User: The target is a cyclic nucleotide-binding domain protein from Burkholderiales, possibly just one domain of it.

Target sequence: MLSSTTDADRRAVLGIAAGFAPVSDADFAPLLQALEGRDLAAGEALLHAGQADAREFFVLSGLVRLSVGDAQGREVTLGFCAGPCVLPPSITRTRDGHSRIDATALEPSRVAGFDAALLTATMLRHPAVQRWGDAVLRGELLRKADREWQLAALPAAERLALLREAMPGLEQRVAHRLIASYLGVTPVTLSRLRRQLGT

Starting minibinder, 80 residues: MLEEIDRLVAKYTEKARLTGGSARLLKRVRNEWEDELFAMLKAARAEGRVKDNEEFSRYYDYANDRYFAREDRIFEEAHR

The predicted pose of the binder on its target:
Amino acid sequence: MLSSTTDADRRAVLGIAAGFAPVSDADFAPLLQALEGRDLAAGEALLHAGQADAREFFVLSGLVRLSVGDAQGREVTLGFCAGPCVLPPSITRTRDGHSRIDATALEPSRVAGFDAALLTATMLRHPAVQRWGDAVLRGELLRKADREWQLAALPAAERLALLREAMPGLEQRVAHRLIASYLGVTPVTLSRLRRQLGT
Amino acid sequence: MLEEIDRLVAKYTEKARLTGGSARLLKRVRNEWEDELFAMLKAARAEGRVKDNEEFSRYYDYANDRYFAREDRIFEEAHR
């Protein structure tokens, strides 16, 4: 599962990281040295619910779906991570060192990651990395709060419009039943909303 | 494309009939339909038989309208 990273992988990680807070190669060096890459085929799981998980991940390319299963085996989509981006911090998706979610590549994807404990240790030694880690957590908190508000307060047509704005072209990258799951509607309802809003 | 879509609709209409109108089983068939439809159109897009995202959406919506209508009839007939 583990593989070495390339210079391109490390540059991609730094590019993603810069979107959150200023951080130099030198500040990130302990993390970059520990970085492990993985290629995922379409349909391949990065994480299974219940699996031991204490890693932080970057999605360097491709598209990863986050989901949970209910007691009847039905899957509910929590989100889509279209690279280049971060996977949500492990604290938001784990309990007692184990993943609470499935993470599955929807198309060929490359991810890179390191131990969450190494990130913690690096943050203690490097104030710029501390600020970066805080910015990532703050960004994730804001994203989750916005999604909660959208689900609670907005009609489904407006939620689809916001998704199109946030992730243009997703409807041609992802099977629509997964988009319907993300929006909290049935596939039939999504088909109707798409006609309302146009392509 | 339309012939491929019509064949796919016919295939999944038959699978839906075999459920006897069970809501649980129809949902499973619907998921398979969505997955296979998406895969077919994505392959056609890659091969140049679907030229852009707008055409992809038109075929996808056309296909869903036809299949969902068939599924609805099967469900209604089973629960009358």
């Amino acid at each position: 599962m583990l593989s070495s990273t390339t210079d391109a992988d490390r540059r991609a990680v730094l590019g993603i990281a810069a979107g959150f807070a200023p951080v130099s190669d030198a500040d990130f060096a302990p993390l970059l040295q520990a970085l492990e890459g993985r290629d995922l085929a379409a349909g391949e799981a990065l994480l299974h619910a219940g699996q031991a998980d204490a890693r932080e991940f970057f999605v360097l390319s491709g598209l990863v779906r986050l989901s949970v299963g209910d007691a009847q085996g039905r899957e509910v989509t929590l989100g889509f991570c279209a690279g280049p981006c971060v996977l949500p911090p492990s604290i938001t998706r784990t309990r007692d060192g184990h993943s609470r979610i499935d993470a599955t590549a929807l198309e060929p994807s490359r991810v890179a990651g390191f131990d969450a404990a190494l990130l913690t240790a690096t943050m203690l030694r490097h104030p710029a990395v501390q600020r970066w880690g805080d910015a990532v957590l703050r960004g994730e908190l804001l994203r989750k709060a916005d999604r909660e508000w959208q689900l609670a307060a907005l009609p489904a047509a407006e939620r689809l419009a916001l998704l199109r704005e946030a992730m243009p072209g997703l409807e041609q990258r992802v099977a629509h039943r997964l988009i319907a799951s993300y929006l909290g509607v049935t596939p039939v309802t999504l088909s109707r909303l798409r006609r309302q809003l146009g392509t | 494309m339309l012939e491929e879509i019509d064949r796919l609709v016919a295939k999944y209409t038959e699978k839906a009939r075999l459920t006897g109108g069970s809501a649980r089983l129809l949902k499973r068939v619907r998921n398979e339909w969505e997955d296979e439809l998406f895969a077919m159109l994505k392959a056609a897009r890659a091969e140049g038989r679907v030229k852009d995202n707008e055409e992809f959406s038109r075929y996808y919506d056309y296909a869903n309208d036809r299949y969902f209508a068939r599924e609805d009839r099967i469900f209604e007939e089973a629960h009358r």

Where is the site?

Expert: It is a mostly helical, arginine-rich surface near the target's C-terminus, spanning roughly E171 to T199 and facing the binder's second and third helices. The structures here are models, so every effect on binding is a prediction rather than a measurement. Each mutant is compared with the parent, the best design so far.

User: Is D61E expected to increase the binder's affinity?

Expert: No, a decrease is expected. D61, on the binder's third helix, forms a salt bridge with target R194. Glutamate keeps the charge but adds a methylene, and the mutant has no reliable pose. Reach probably matters here.

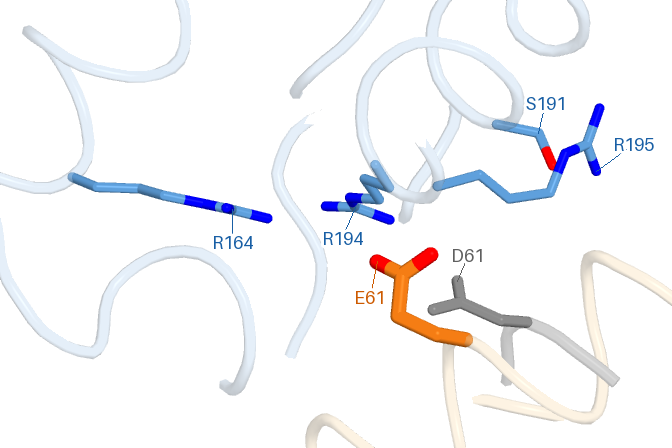
Binder mutation D61E near target S191, R194 and R195, with the old side chain gray, the new one orange and target residues blue. These views use one predicted model apiece and draw its polar contacts as dashes; a bond that most other predictions lack is treated as absent in the text.

User: Does D61M show enhanced predicted affinity over the parent?

Expert: No, diminished. Methionine is longer and uncharged, so it cannot make the salt bridge to target R194. Its placement is uncertain.

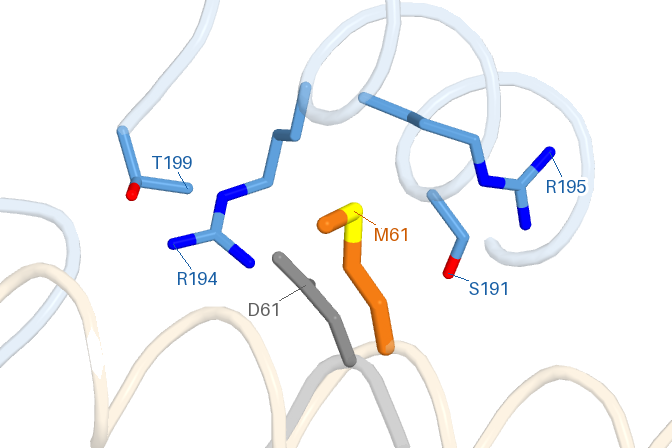
D61M near target R194, R195 and T199.

User: Is F56G a predicted gain-of-affinity mutation?

Expert: No, it reduces modelled affinity. The third-helix ring of F56 rests against target Q172, and the mutant does not dock convincingly. Glycine removes that surface and may also loosen the helix.

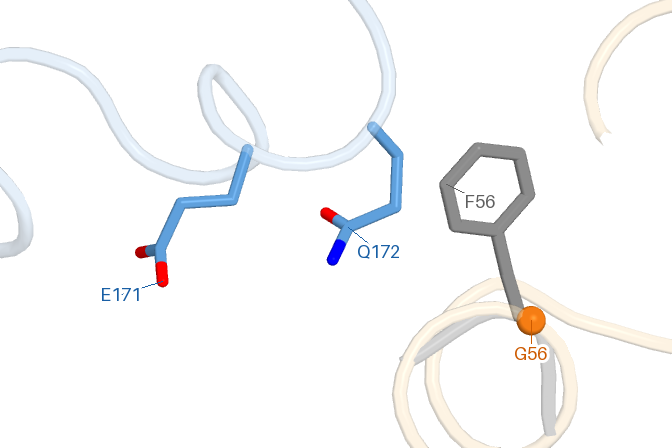
F56G overlaid on the parent's pose, near target E171 and Q172.

User: Is E54N expected to increase affinity?

Expert: No, a decrease is expected. E54, also on the third helix, only grazes target T199, yet the mutant lacks a dependable pose. So faint a contact doesn't explain this, though losing negative charge near a basic surface might.

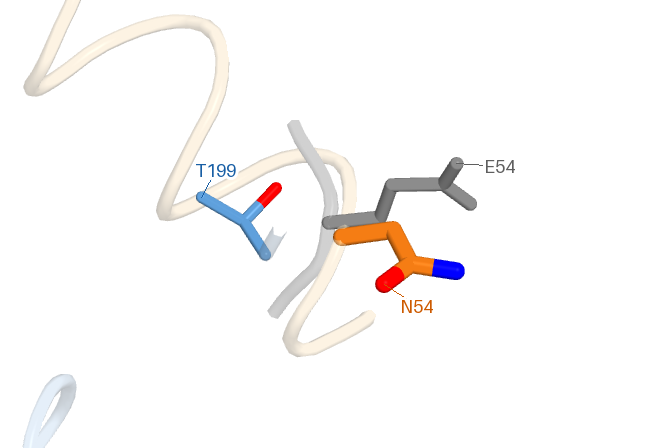
E54N near target T199.

User: Does D65N enhance predicted affinity?

Expert: No, it diminishes it. D65, a turn beyond D61, forms a salt bridge with target R195. Asparagine is similar in size but neutral, and no clear binding mode emerges, which suggests the charge counts.

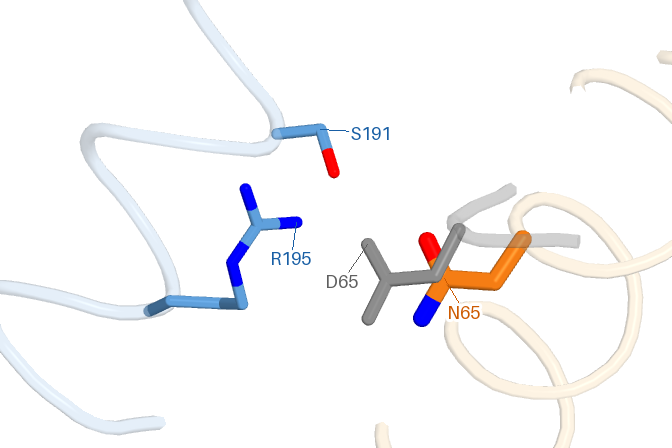
D65N near target S191 and R195.

User: Is F38L a predicted gain in affinity?

Expert: Yes, modelled affinity improves. F38, on the second helix, lies against target Q172, R173, V174 and A175, and the smaller leucine keeps all but Q172. Binder N31 gains a backbone hydrogen bond to target R177, E34 a salt bridge to R177, and K42 a hydrogen bond to the R173 backbone.

Binder R30 and F68 lose touch with target P187, while K27 is no longer close to the like-charged target R74. The benefit may come from this resettling more than from leucine itself. F38L becomes the parent.

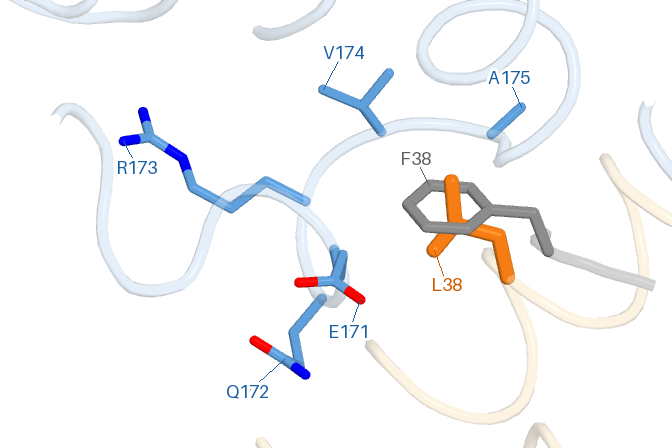
F38L against target Q172, R173, V174 and A175.

User: Is L38Y expected to increase affinity?

Expert: No, a large decrease is expected. L38 covers target R173 through A175, whereas the tyrosine mutant cannot be placed reliably. Phenylalanine docks here in the starting design, so the hydroxyl is a likelier problem than the ring.

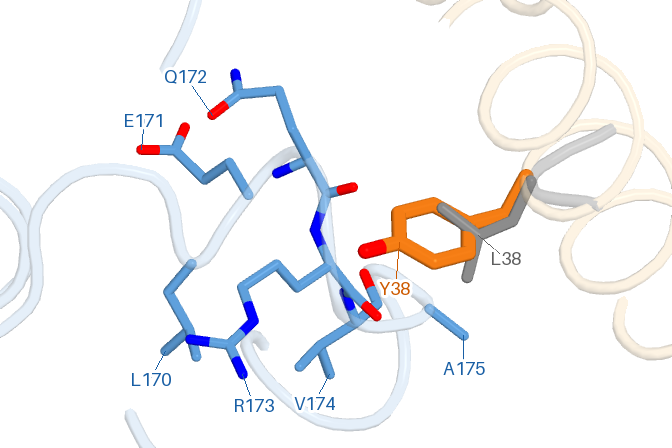
L38Y overlaid on the parent's pose, near target R173, V174 and A175.

User: Does D35E show enhanced predicted affinity?

Expert: No, it is greatly diminished. D35, on the second helix, makes a salt bridge with target R177, and the mutant finds no trustworthy pose. As at position 61, the longer acid may put its charge out of place.

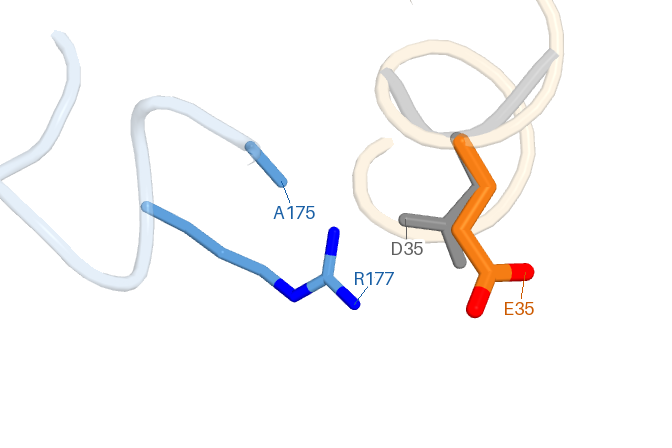
D35E overlaid on the parent's pose, near target A175 and R177.

User: Is K42F a predicted gain in affinity?

Expert: No, modelled affinity drops sharply. K42, further along the second helix, lies against target R173 and hydrogen-bonds to its backbone. A phenyl ring cannot donate that bond, which may be why the docking becomes uncertain.

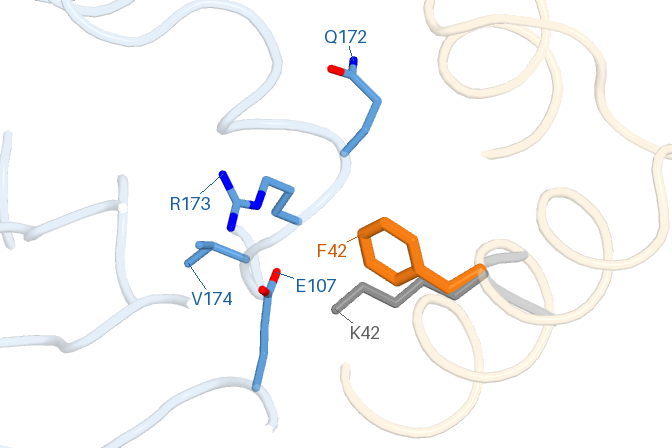
K42F overlaid on the parent's pose, near target Q172, R173 and V174.

User: Is E34N expected to increase affinity?

Expert: No, a large decrease is expected. On the second helix, E34 touches target H176 and R177, hydrogen-bonds to both backbones and forms a salt bridge with R177. Asparagine is shorter and neutral, and yields no credible pose. Either difference could be responsible.

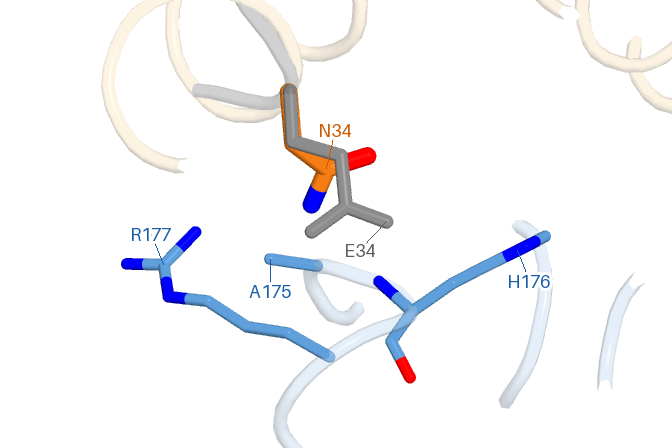
E34N overlaid on the parent's pose, near target A175, H176 and R177.

User: Does N31D enhance predicted affinity?

Expert: No, it is comparable. Second-helix N31 contacts target R177, including through a backbone hydrogen bond. With aspartate the binder docks differently, and D31 meets target R195 instead. The changed pose makes this a poor test of the original contact, and the parent stays.

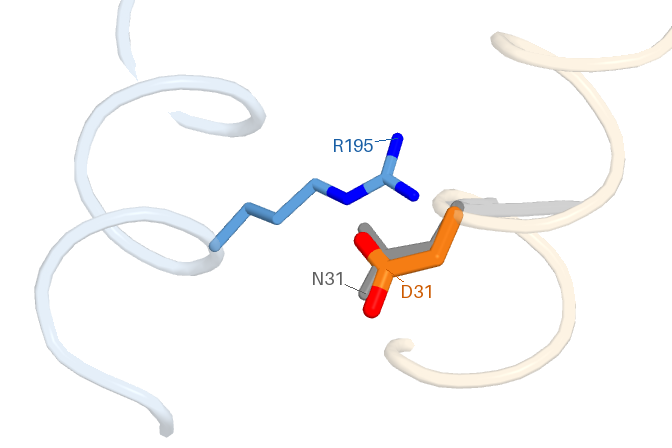
N31D near target R195, with the old binder laid onto the new pose.

User: Is E34D a predicted gain in affinity?

Expert: Yes, modelled affinity improves. Aspartate keeps the hydrogen bonds to the target's H176 and R177 backbone and the R177 salt bridge, while its packing shifts from H176 toward A175. Binder R30 regains target P187, and F68 picks up P187 and V188.

The shorter acid may let the helices seat more snugly. Since asparagine is about as short, its loss now points to the missing charge. F38L+E34D becomes the parent.

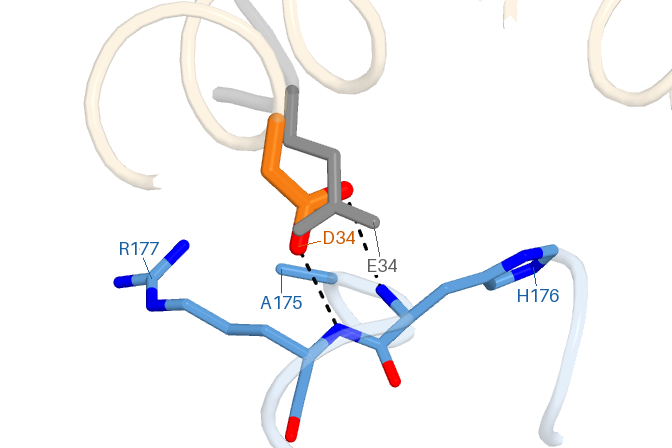
E34D against target A175, H176 and R177.

User: Is K42R expected to increase affinity?

Expert: No, a large decrease is expected. K42 still hydrogen-bonds to the target's R173 backbone in this parent. Arginine retains the charge and can donate hydrogen bonds, yet gives no reliable pose. Like phenylalanine, its broad, flat end may fit poorly beside R173.

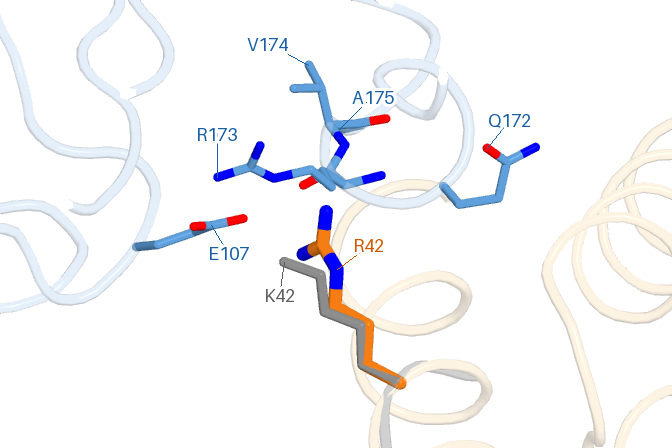
K42R overlaid on the parent's pose, near target Q172, R173 and V174.

User: Does F68M show enhanced predicted affinity?

Expert: No, diminished. F68, on the third helix, covers target P187, V188 and S191, while methionine merely brushes V188. Binder R30 also loses P187, and Y60 loses a hydrogen bond to the target's H176 backbone. This largely nonpolar patch seems to suit a broad ring better than a flexible chain.

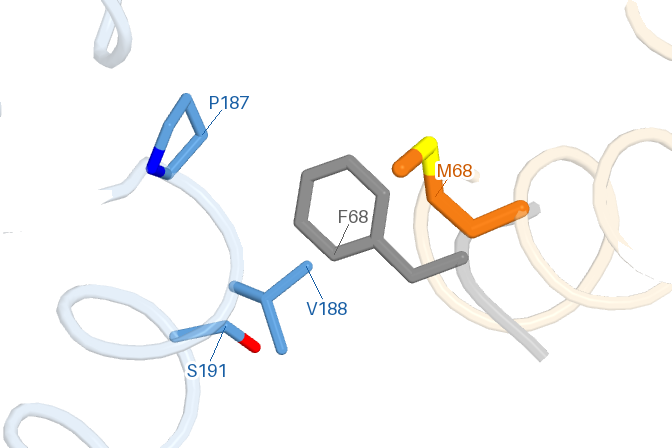
F68M near target P187, V188 and S191.

User: Is D61Q a predicted gain in affinity?

Expert: No, modelled affinity falls steeply. Neutral glutamine cannot keep the salt bridge to target R194, and the pose is unresolved. Together with glutamate and methionine, it suggests this position needs both a short side chain and a negative charge.

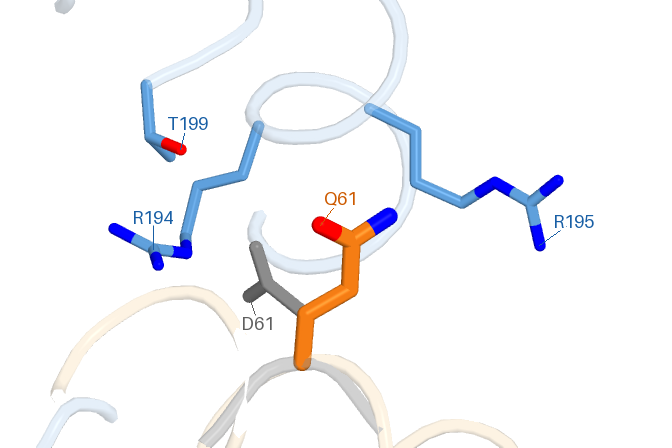
D61Q overlaid on the parent's pose, near target R194, R195 and T199.

User: Is L38F expected to increase affinity?

Expert: Yes, a large increase is expected. The restored phenylalanine contacts target R173, V174 and A175, just as leucine does. Binder D34 gains packing against target H176, and D35 against R177. The N31 and K42 hydrogen bonds disappear, as does the D34 salt bridge, so the contacts alone don't explain the size of the gain.

Leucine is preferred alongside E34 and phenylalanine alongside D34, suggesting that these positions, a turn apart, are coupled. L38F is kept.

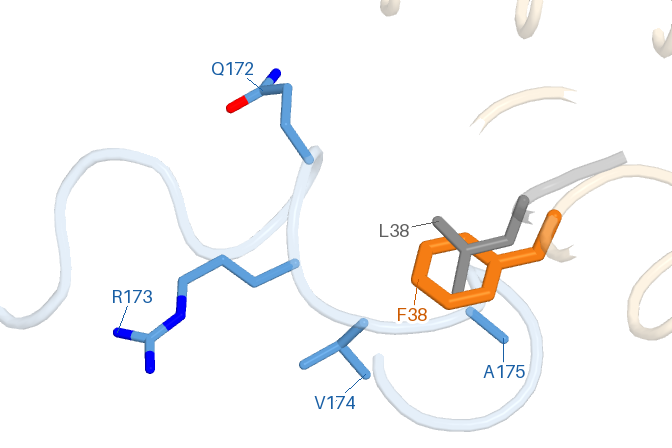
L38F against target Q172, R173, V174 and A175.

User: Which design is best overall?

Expert: That one. With position 38 restored, it differs from the start only by E34D. Its predicted binding is far better than the start's, and its interface is modelled with confidence.

Final sequence: MLEEIDRLVAKYTEKARLTGGSARLLKRVRNEWDDELFAMLKAARAEGRVKDNEEFSRYYDYANDRYFAREDRIFEEAHR

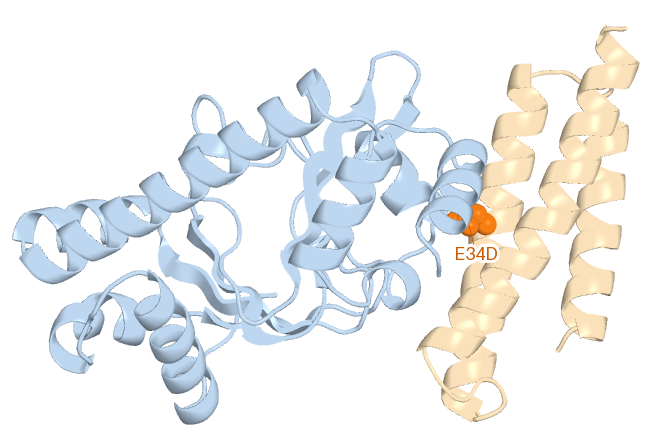
The final complex, with the target pale blue, the binder pale orange and the side chain that differs from the start as orange spheres.

User: What does this target want from a binder?

Expert: The predictions favor short acids at well-defined spots. Binder D34 hydrogen-bonds to the target's H176 and R177 backbone, while D35, D61 and D65 pair with target R177, R194 and R195, respectively.

They also favor phenylalanines around those acids: binder F38 on target R173 through A175, provided D34 is present, F56 on Q172, and F68 on P187, V188 and S191. Binder S57 and Y60 add hydrogen bonds to target Q172, R194 and H176, though neither is tested by mutation.

The predictions disfavor lengthening the binder's acids at 35 or 61, neutralizing 34, 54, 61 or 65, and placing glycine at 56 or methionine at 68. They also disfavor tyrosine at 38 and, at least alongside L38, phenylalanine or arginine at 42. Most of those mutants lack a reliable pose, so the reasons remain inferences. Position 38 is best judged together with 34, since its predicted preference flips with that neighbor.